The starting design was a 90-residue minibinder directed at a bacterial nucleotidyltransferase family protein.

Target sequence: MAYERLLQQGGERMLREASAYFAGEGRLHGALRRLVQRLDAEGIPYALLGGLALAEHGYPRLREDIDLLLAPSGLERFRQQLVGRGYRLALSGAEKTFRDTETGVRIEIVTAGEYPGDGLPKPVAFPDPTTPGVTVEIEGIRVVTLEKLIELKLASGMSASHRLRDLADVQDLIARLGLPLTLADRLDPSVQAAYRGLWEKAHAGRQVRNSQSSHRDT

Starting binder sequence: SRAELRRLWRALPPADKRFLRRVAARYRRRERRLPRLSRPFFGGDDAAHRRFLRNSARAYDKHFVVLLEYYAARAAAARGEDPGDGRRRR

Here is the predicted structure of the unmutated complex.
Amino acid sequence: MAYERLLQQGGERMLREASAYFAGEGRLHGALRRLVQRLDAEGIPYALLGGLALAEHGYPRLREDIDLLLAPSGLERFRQQLVGRGYRLALSGAEKTFRDTETGVRIEIVTAGEYPGDGLPKPVAFPDPTTPGVTVEIEGIRVVTLEKLIELKLASGMSASHRLRDLADVQDLIARLGLPLTLADRLDPSVQAAYRGLWEKAHAGRQVRNSQSSHRDT
Amino acid sequence: SRAELRRLWRALPPADKRFLRRVAARYRRRERRLPRLSRPFFGGDDAAHRRFLRNSARAYDKHFVVLLEYYAARAAAARGEDPGDGRRRR
Repeated sequence: MAYERLLQQGGERMLREASAYFAGEGRLHGALRRLVQRLDAEGIPYALLGGLALAEHGYPRLREDIDLLLAPSGLERFRQQLVGRGYRLALSGAEKTFRDTETGVRIEIVTAGEYPGDGLPKPVAFPDPTTPGVTVEIEGIRVVTLEKLIELKLASGMSASHRLRDLADVQDLIARLGLPLTLADRLDPSVQAAYRGLWEKAHAGRQVRNSQSSHRDT
Repeated sequence: SRAELRRLWRALPPADKRFLRRVAARYRRRERRLPRLSRPFFGGDDAAHRRFLRNSARAYDKHFVVLLEYYAARAAAARGEDPGDGRRRR
């Protein structure tokens, strides 16, 4: 059964699985640890991105799938070595979407050199997972940095109208976590204005709340 | 309130307490790692960095409270106390 259907059923089963997820003990984290172990055993460089990566950077959210970054050669090796040996295509005709066969957890693979959002060439591309400075290791798992995740979301949301959720996600991160305006300086120039615009919107909301509270400076 | 949360905690079956302790332990491990992992974002602006760390910890705390409230309600229902039942609203 597809793992996401377990989370969509509601009731006690869904809530126990979701609770285990937040403890790092559910089926999704089990699938993630197996995946990482297999990739390491085959010597395939990788990095975690998407919602699971955001959670590691201080933004907790329940997730249904694993977003994985590979080099194009890494995806080819994944297909040759792992598919049919614990992994399968998620659907007939899928090229980069797979499932862990033990749990049904969906694995979405993007490859270095592809472009976020509309897929058309732009200054921001998915990086190679071996590029210095774009990943950090967290409890044995390689994870894309928060600034790179934000950069990718901005490029995605700027390029396609159906990806506006990616822009909303960045605005929410800024507001909820208090990310600084100066983080823009660490991003690709093509997305800096978008970050600053979203920061101003999130900051304007904070300025309204701050001005309504007396003596916030004390 | 903290008093209310303590009451909810004391009412949990031992298995649920053990589970929620594991959740809390995972959140604490994240809190210990996060200062080092996030420091580059703030370029020496220590005040902004501390705000970020507080906001992240607060997000995890809110999530833990939601879980605690859910498990406490489930435990009450298992004892024959159905929170959504009209008979319980006297």

Nothing here was measured: the structures and the effects of mutations were all computed.

The binder lay against the target along its second and third helices. In helix 2, R22, R26, R30 and R33 formed salt bridges with target E25, E56 and E139, while F41 rested among target L146, E147 and L183. Helix 3 ran from target L177 and L179, past the G58–P60 loop, to the target helix bearing L15, S19 and F22.

## Variant 1: Y27F and F52Y

With Y27F and F52Y, the design ranked higher than the start, and both were carried forward. Without its hydroxyl, binder residue 27 settled against target F22, which it had only grazed. Binder Y52 kept its contacts with target L177 and L179 and added a hydrogen bond to the backbone of H57. Either change could account for the gain.

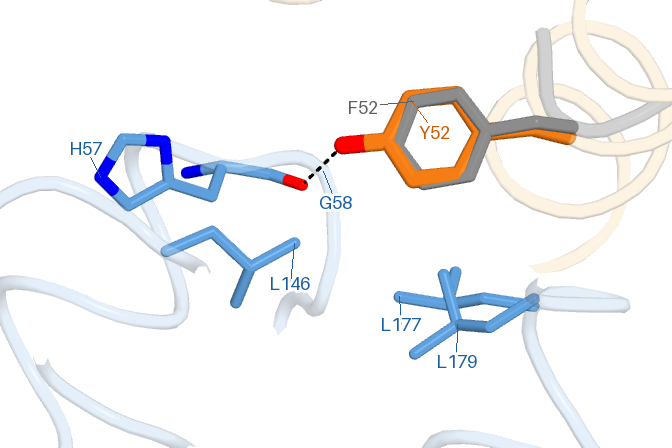
F52Y beside target H57, L177 and L179, with the old side chain in gray, the new one in orange and target residues in blue. Here and below, any dashes link polar atoms that lie close in one sampled model; a bond that most other predictions lack is treated as absent in the text.

## Variant 2: L67H and Y70R

L67H with Y70R was predicted to be damaging. Binder L67 had rested on target S19, and Y70 on target L15. The variant could not be placed reliably, so a poor match between these more polar side chains and the target helix is only a possibility.

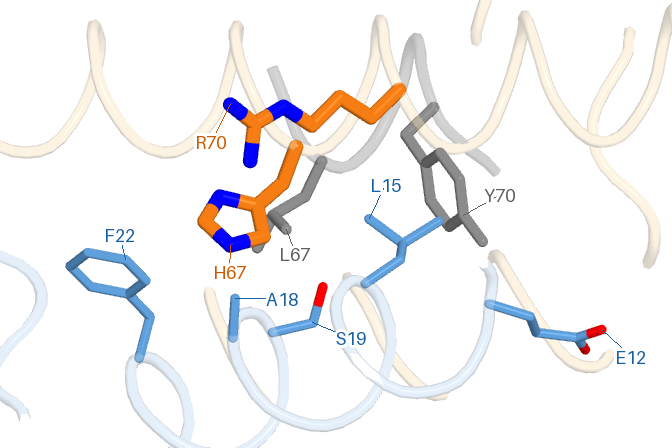
L67H and Y70R beside target L15, S19 and F22.

## Variant 3: L34F and F41I

Predicted affinity fell with L34F and F41I. Binder F34 touched target H57 and G58 as leucine had, whereas I41 retained target L146 and L183 but lost E147 and L179. Isoleucine may have filled this site less fully than the ring, although the added bulk at 34 could also have contributed.

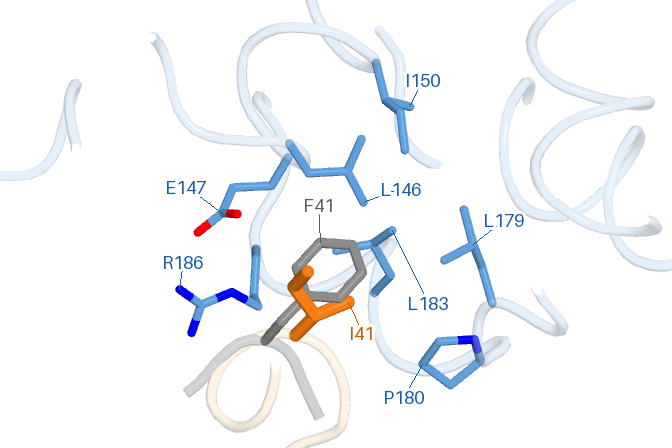
F41I among target L146, E147, L179 and L183.

## Variant 4: Y60I

Y60I alone ranked far lower. Binder Y60 had lain against target P60 and hydrogen-bonded to the backbone of A55. No dependable pose emerged for the variant, but a short, branched side chain probably could not replace the ring's reach and flat face.

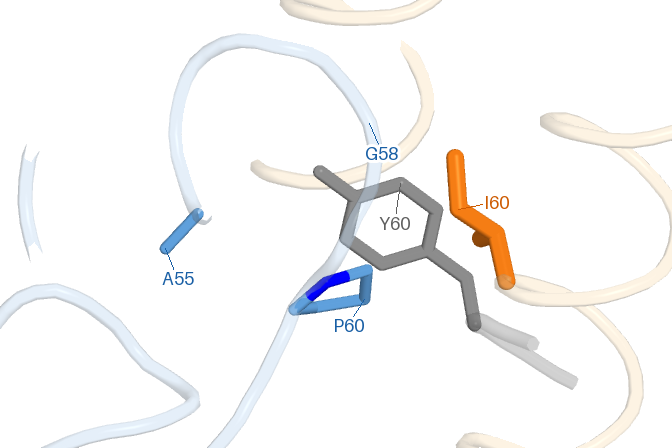
Y60I beside target A55, G58 and P60.

## Variant 5: F19R and Y52F

Predicted affinity rose sharply with F19R and Y52F, making this the best design so far. Binder residue 19 left target S19, A20 and A23 to lie against R16, despite their shared positive charge. Restoring binder F52 gave up the bond to target H57 but preserved the leucine contacts.

Elsewhere, binder V23 reached target S19 and binder Y71 reached target L15. Binder R26 lost its hydrogen bonds to target F22 and H29 and took over binder R29's salt bridge to target E139. These shifts may have helped, but they do not readily explain so large a gain.

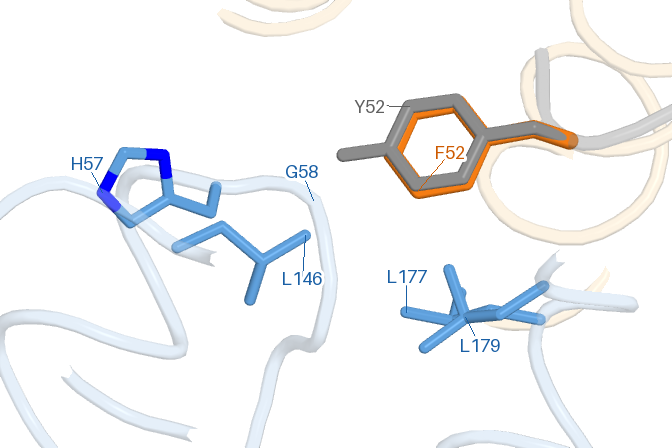
Y52F beside target H57, L177 and L179.

## Variant 6: R19K and L34V

Together, R19K and L34V were expected to reduce affinity greatly. Binder K19 lost target R16 and found no stable partner, while V34 lost target H57 and only brushed G58. Binder P40 also lost its backbone bond to target R186, though R29 and F41 gained contacts. Both mutations preserved chemical class, suggesting that length or shape mattered at one or both sites.

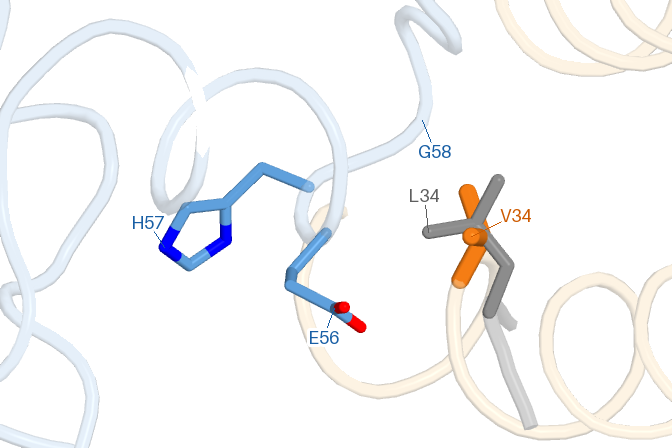
L34V beside target E56, H57 and G58.

## Variant 7: R22V and F42L

The variant carrying R22V and F42L ranked far lower. Valine removed the salt bridge from binder residue 22 to target E25, whereas binder L42 still met target P180. The lost charge pair is a plausible cause, but it was not isolated, and binder L34 and F41 also lost contact with target H57 and E147, respectively.

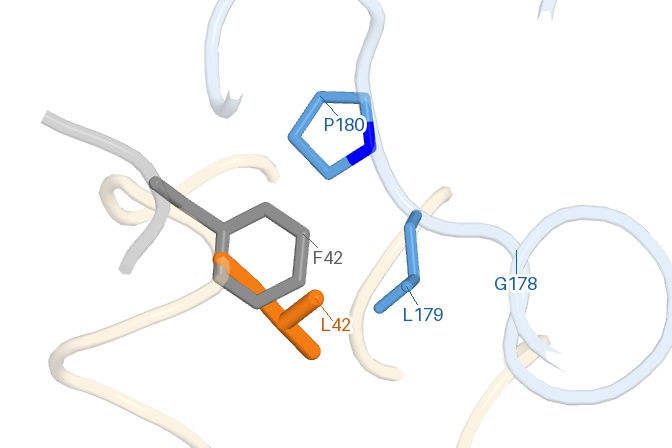
F42L beside target G178, L179 and P180.

## Variant 8: L67V

L67V was predicted to be severely damaging. Binder L67 had covered target S19 and F22, but valine scarcely reached F22, and binder V23 lost S19 as well. Leucine's extra length appeared necessary to close the gap between the helices.

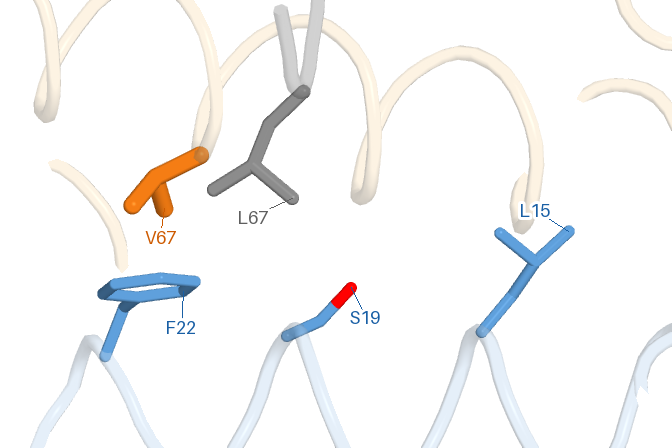
L67V facing target L15, S19 and F22.

## Variant 9: S56F

Predicted affinity fell steeply with S56F. Binder S56 had sat against target G58 and hydrogen-bonded to its backbone. The variant's placement was uncertain, but phenylalanine cannot make that side-chain bond and was probably too large for so close an approach.

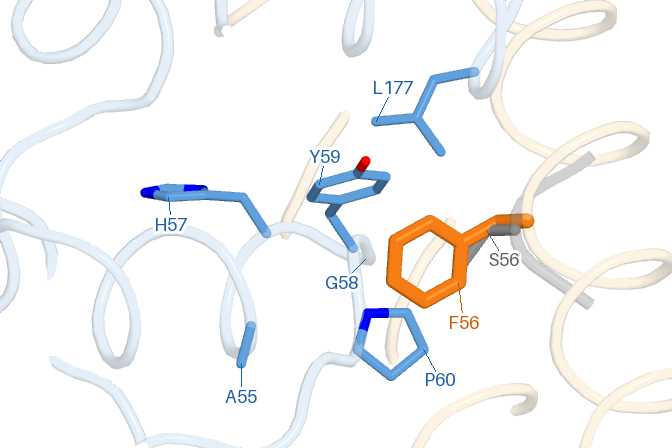
S56F, laid onto the earlier design's pose, near target H57, G58 and P60.

## Variant 10: F27I and Y60I

Combining F27I with Y60I ranked far lower. The binder's rings had rested on target F22 and P60, respectively, and without them the complex could not be modelled with confidence. Y60I had already been very damaging alone in the predictions, so the effect of F27I remained unresolved.

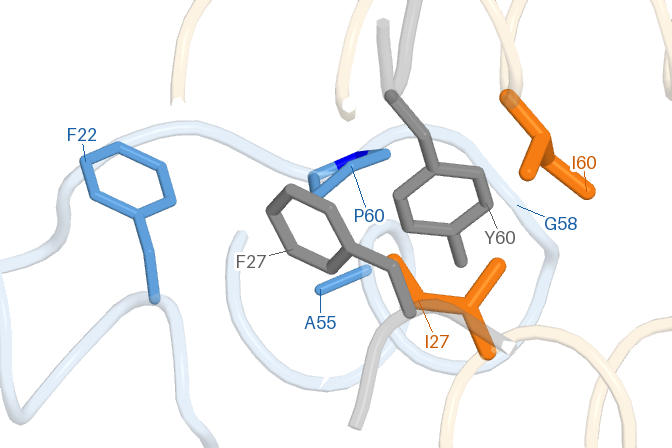
F27I and Y60I with target F22, A55, G58 and P60.

## Variant 11: R30D and R51K

R30D with R51K was expected to reduce affinity substantially. Binder R30 had paired with target E56, while R51 only skimmed target L177 and G178. Placing aspartate opposite a glutamate seems the likelier cause, although there was no trustworthy pose to support this.

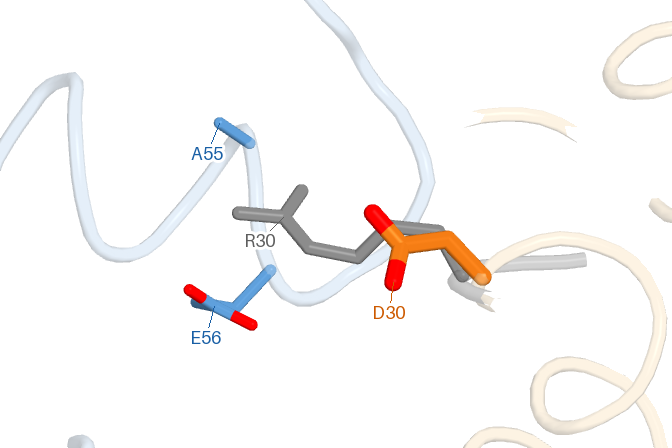
R30D, laid onto the earlier design's pose, beside target A55 and E56.

## Variant 12: F42I and Y60E

F42I and Y60E were jointly predicted to be highly damaging. Binder I42 made only marginal contact with target P180, as did binder E60 with target P60, and binder R26 lost its bridge to target E139. Aromatic faces stack well on proline, so losing either ring may have been costly.

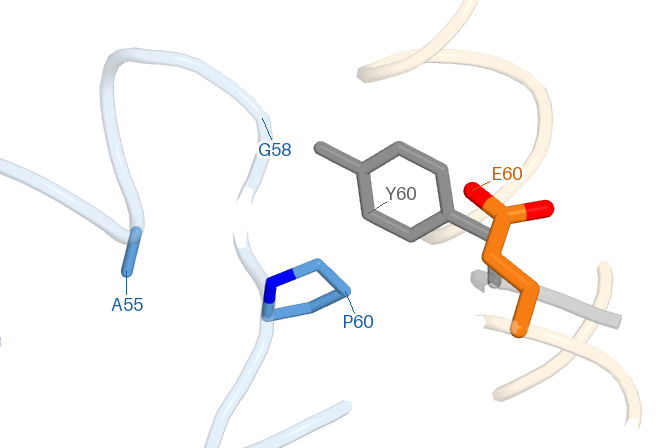
Y60E near target A55, G58 and P60.

## Variant 13: S56A

S56A ranked far lower. Alanine still touched target G58 but could not hydrogen-bond to its backbone, and new contacts from binder R29, R30 and Y60 did not compensate. Alongside S56F, this suggested that the position needed serine's hydroxyl and that smallness alone was insufficient.

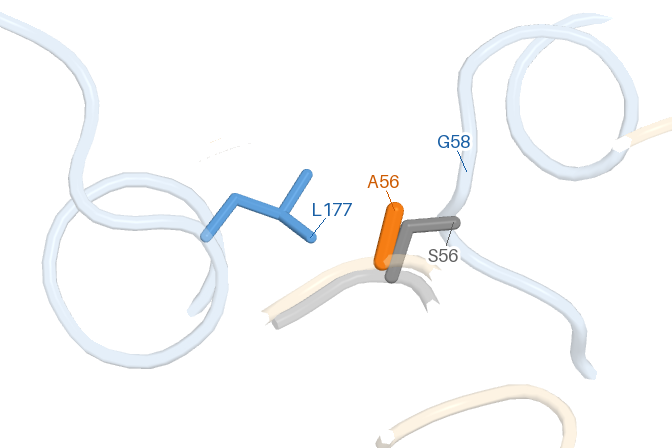
S56A beside target G58 and L177.

## Variant 14: F52Y and N55Q

With F52Y and N55Q, predicted affinity fell. Binder Y52 again bonded to the backbone of target H57, while residue 55 exchanged its bond to the backbone of target L177 for bonds to A175 and R176. The added hydrogen bonds brought no net benefit, and the contacts leave the decline unexplained.

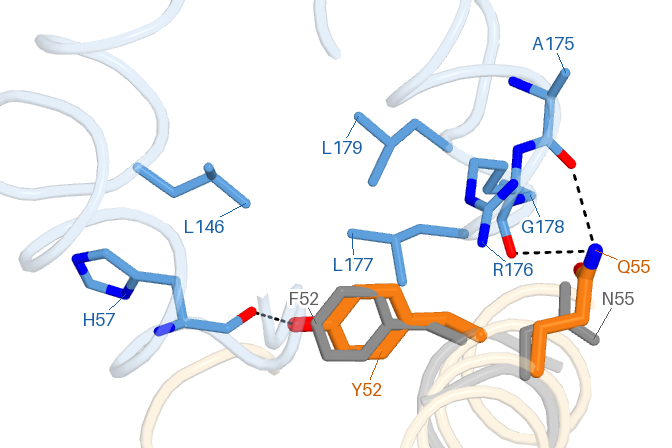
F52Y and N55Q with target H57, A175, R176 and L177.

## Variant 15: R26N

R26N was predicted to be advantageous and was carried forward. Binder residue 26 gave up salt bridges with target E56 and E139, stayed against A23 and hydrogen-bonded to the backbone of F22. Binder R29 picked up target E139. The shorter amide may have suited this spot because neighboring binder arginines could still satisfy both glutamates.

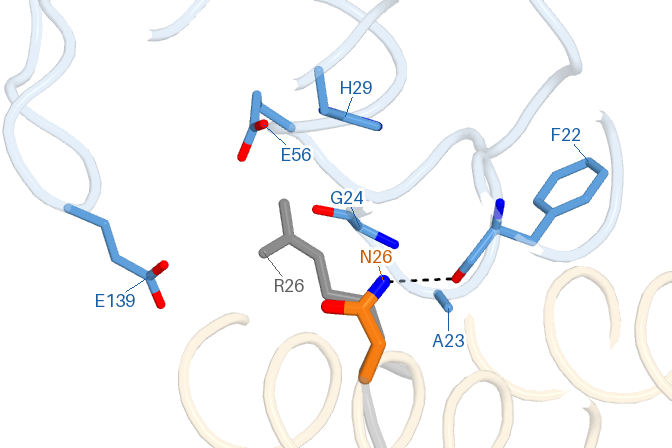
R26N among target F22, A23, E56 and E139.

## Variant 16: F52H and Y70R

F52H with Y70R was predicted to be tolerated, ranking about level with the best design so far, and was not adopted. Binder H52 lost target L179 but kept L177 and bonded to its backbone. Binder R70 lay on target M14 and L15 as tyrosine had, presumably through its aliphatic stem. This pointed toward L67H as the problem in variant 2, though the backgrounds differed.

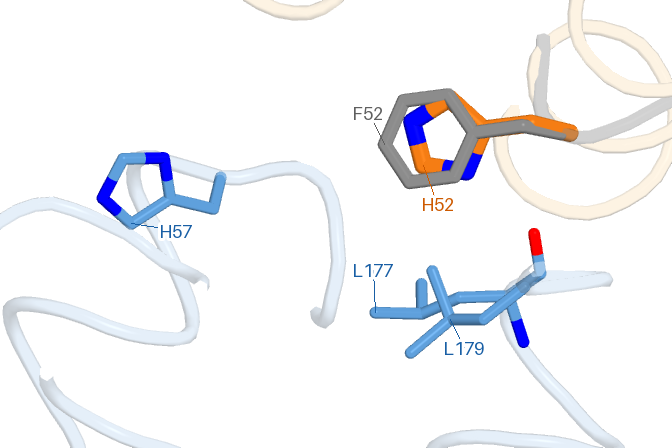
F52H beside target H57, L177 and L179.

## Variant 17: L34W

L34W ranked far lower. Tryptophan kept target G58 but lost H57, and binder L37, F41 and S56 lost packing against target V136, H57 and G58, respectively. The large ring may have pushed the surrounding interface apart.

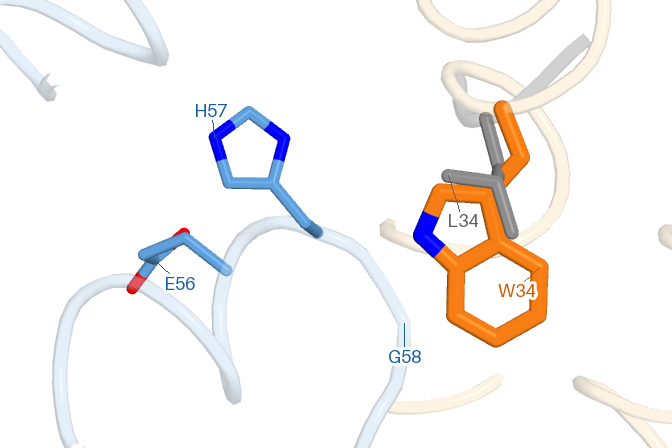
L34W beside target E56, H57 and G58.

## The overall best design

Variant 15 was the best overall, ranking far above the start with a confidently predicted interface. It carried F19R, R26N and Y27F, with position 52 back at phenylalanine.

Final binder sequence: SRAELRRLWRALPPADKRRLRRVAANFRRRERRLPRLSRPFFGGDDAAHRRFLRNSARAYDKHFVVLLEYYAARAAAARGEDPGDGRRRR

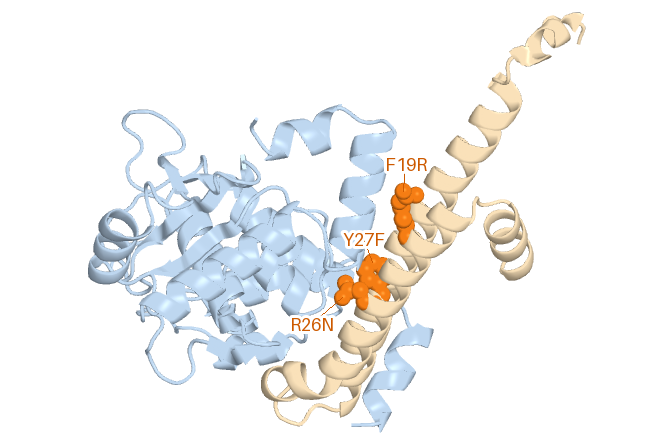
The final complex, with the target in pale blue, the binder in pale orange and side chains that differ from the start as orange spheres.

The predictions favored a close fit around target H57, G58 and P60, supplied by a hydrogen-bonding serine at binder position 56, tyrosine at 60 and leucine at 34. Around target S19 and F22, they favored leucine at binder position 67 and asparagine at 26. Each of these preferences had support from a single mutation.

Evidence from paired mutations was less direct. It favored binder phenylalanines at 27, 41 and 42, arginines at 22 and 30 opposite target E25 and E56, and arginine at binder position 19 for reasons that remained unclear. Binder positions 52 and 70 appeared more permissive.

The predictions argued against replacing interface rings or leucines with isoleucine or valine, adding bulk at binder positions 34 or 56, and introducing acidic side chains at 30 or 60. Extra hydrogen bonds or salt bridges were not, by themselves, a reliable sign of higher predicted affinity.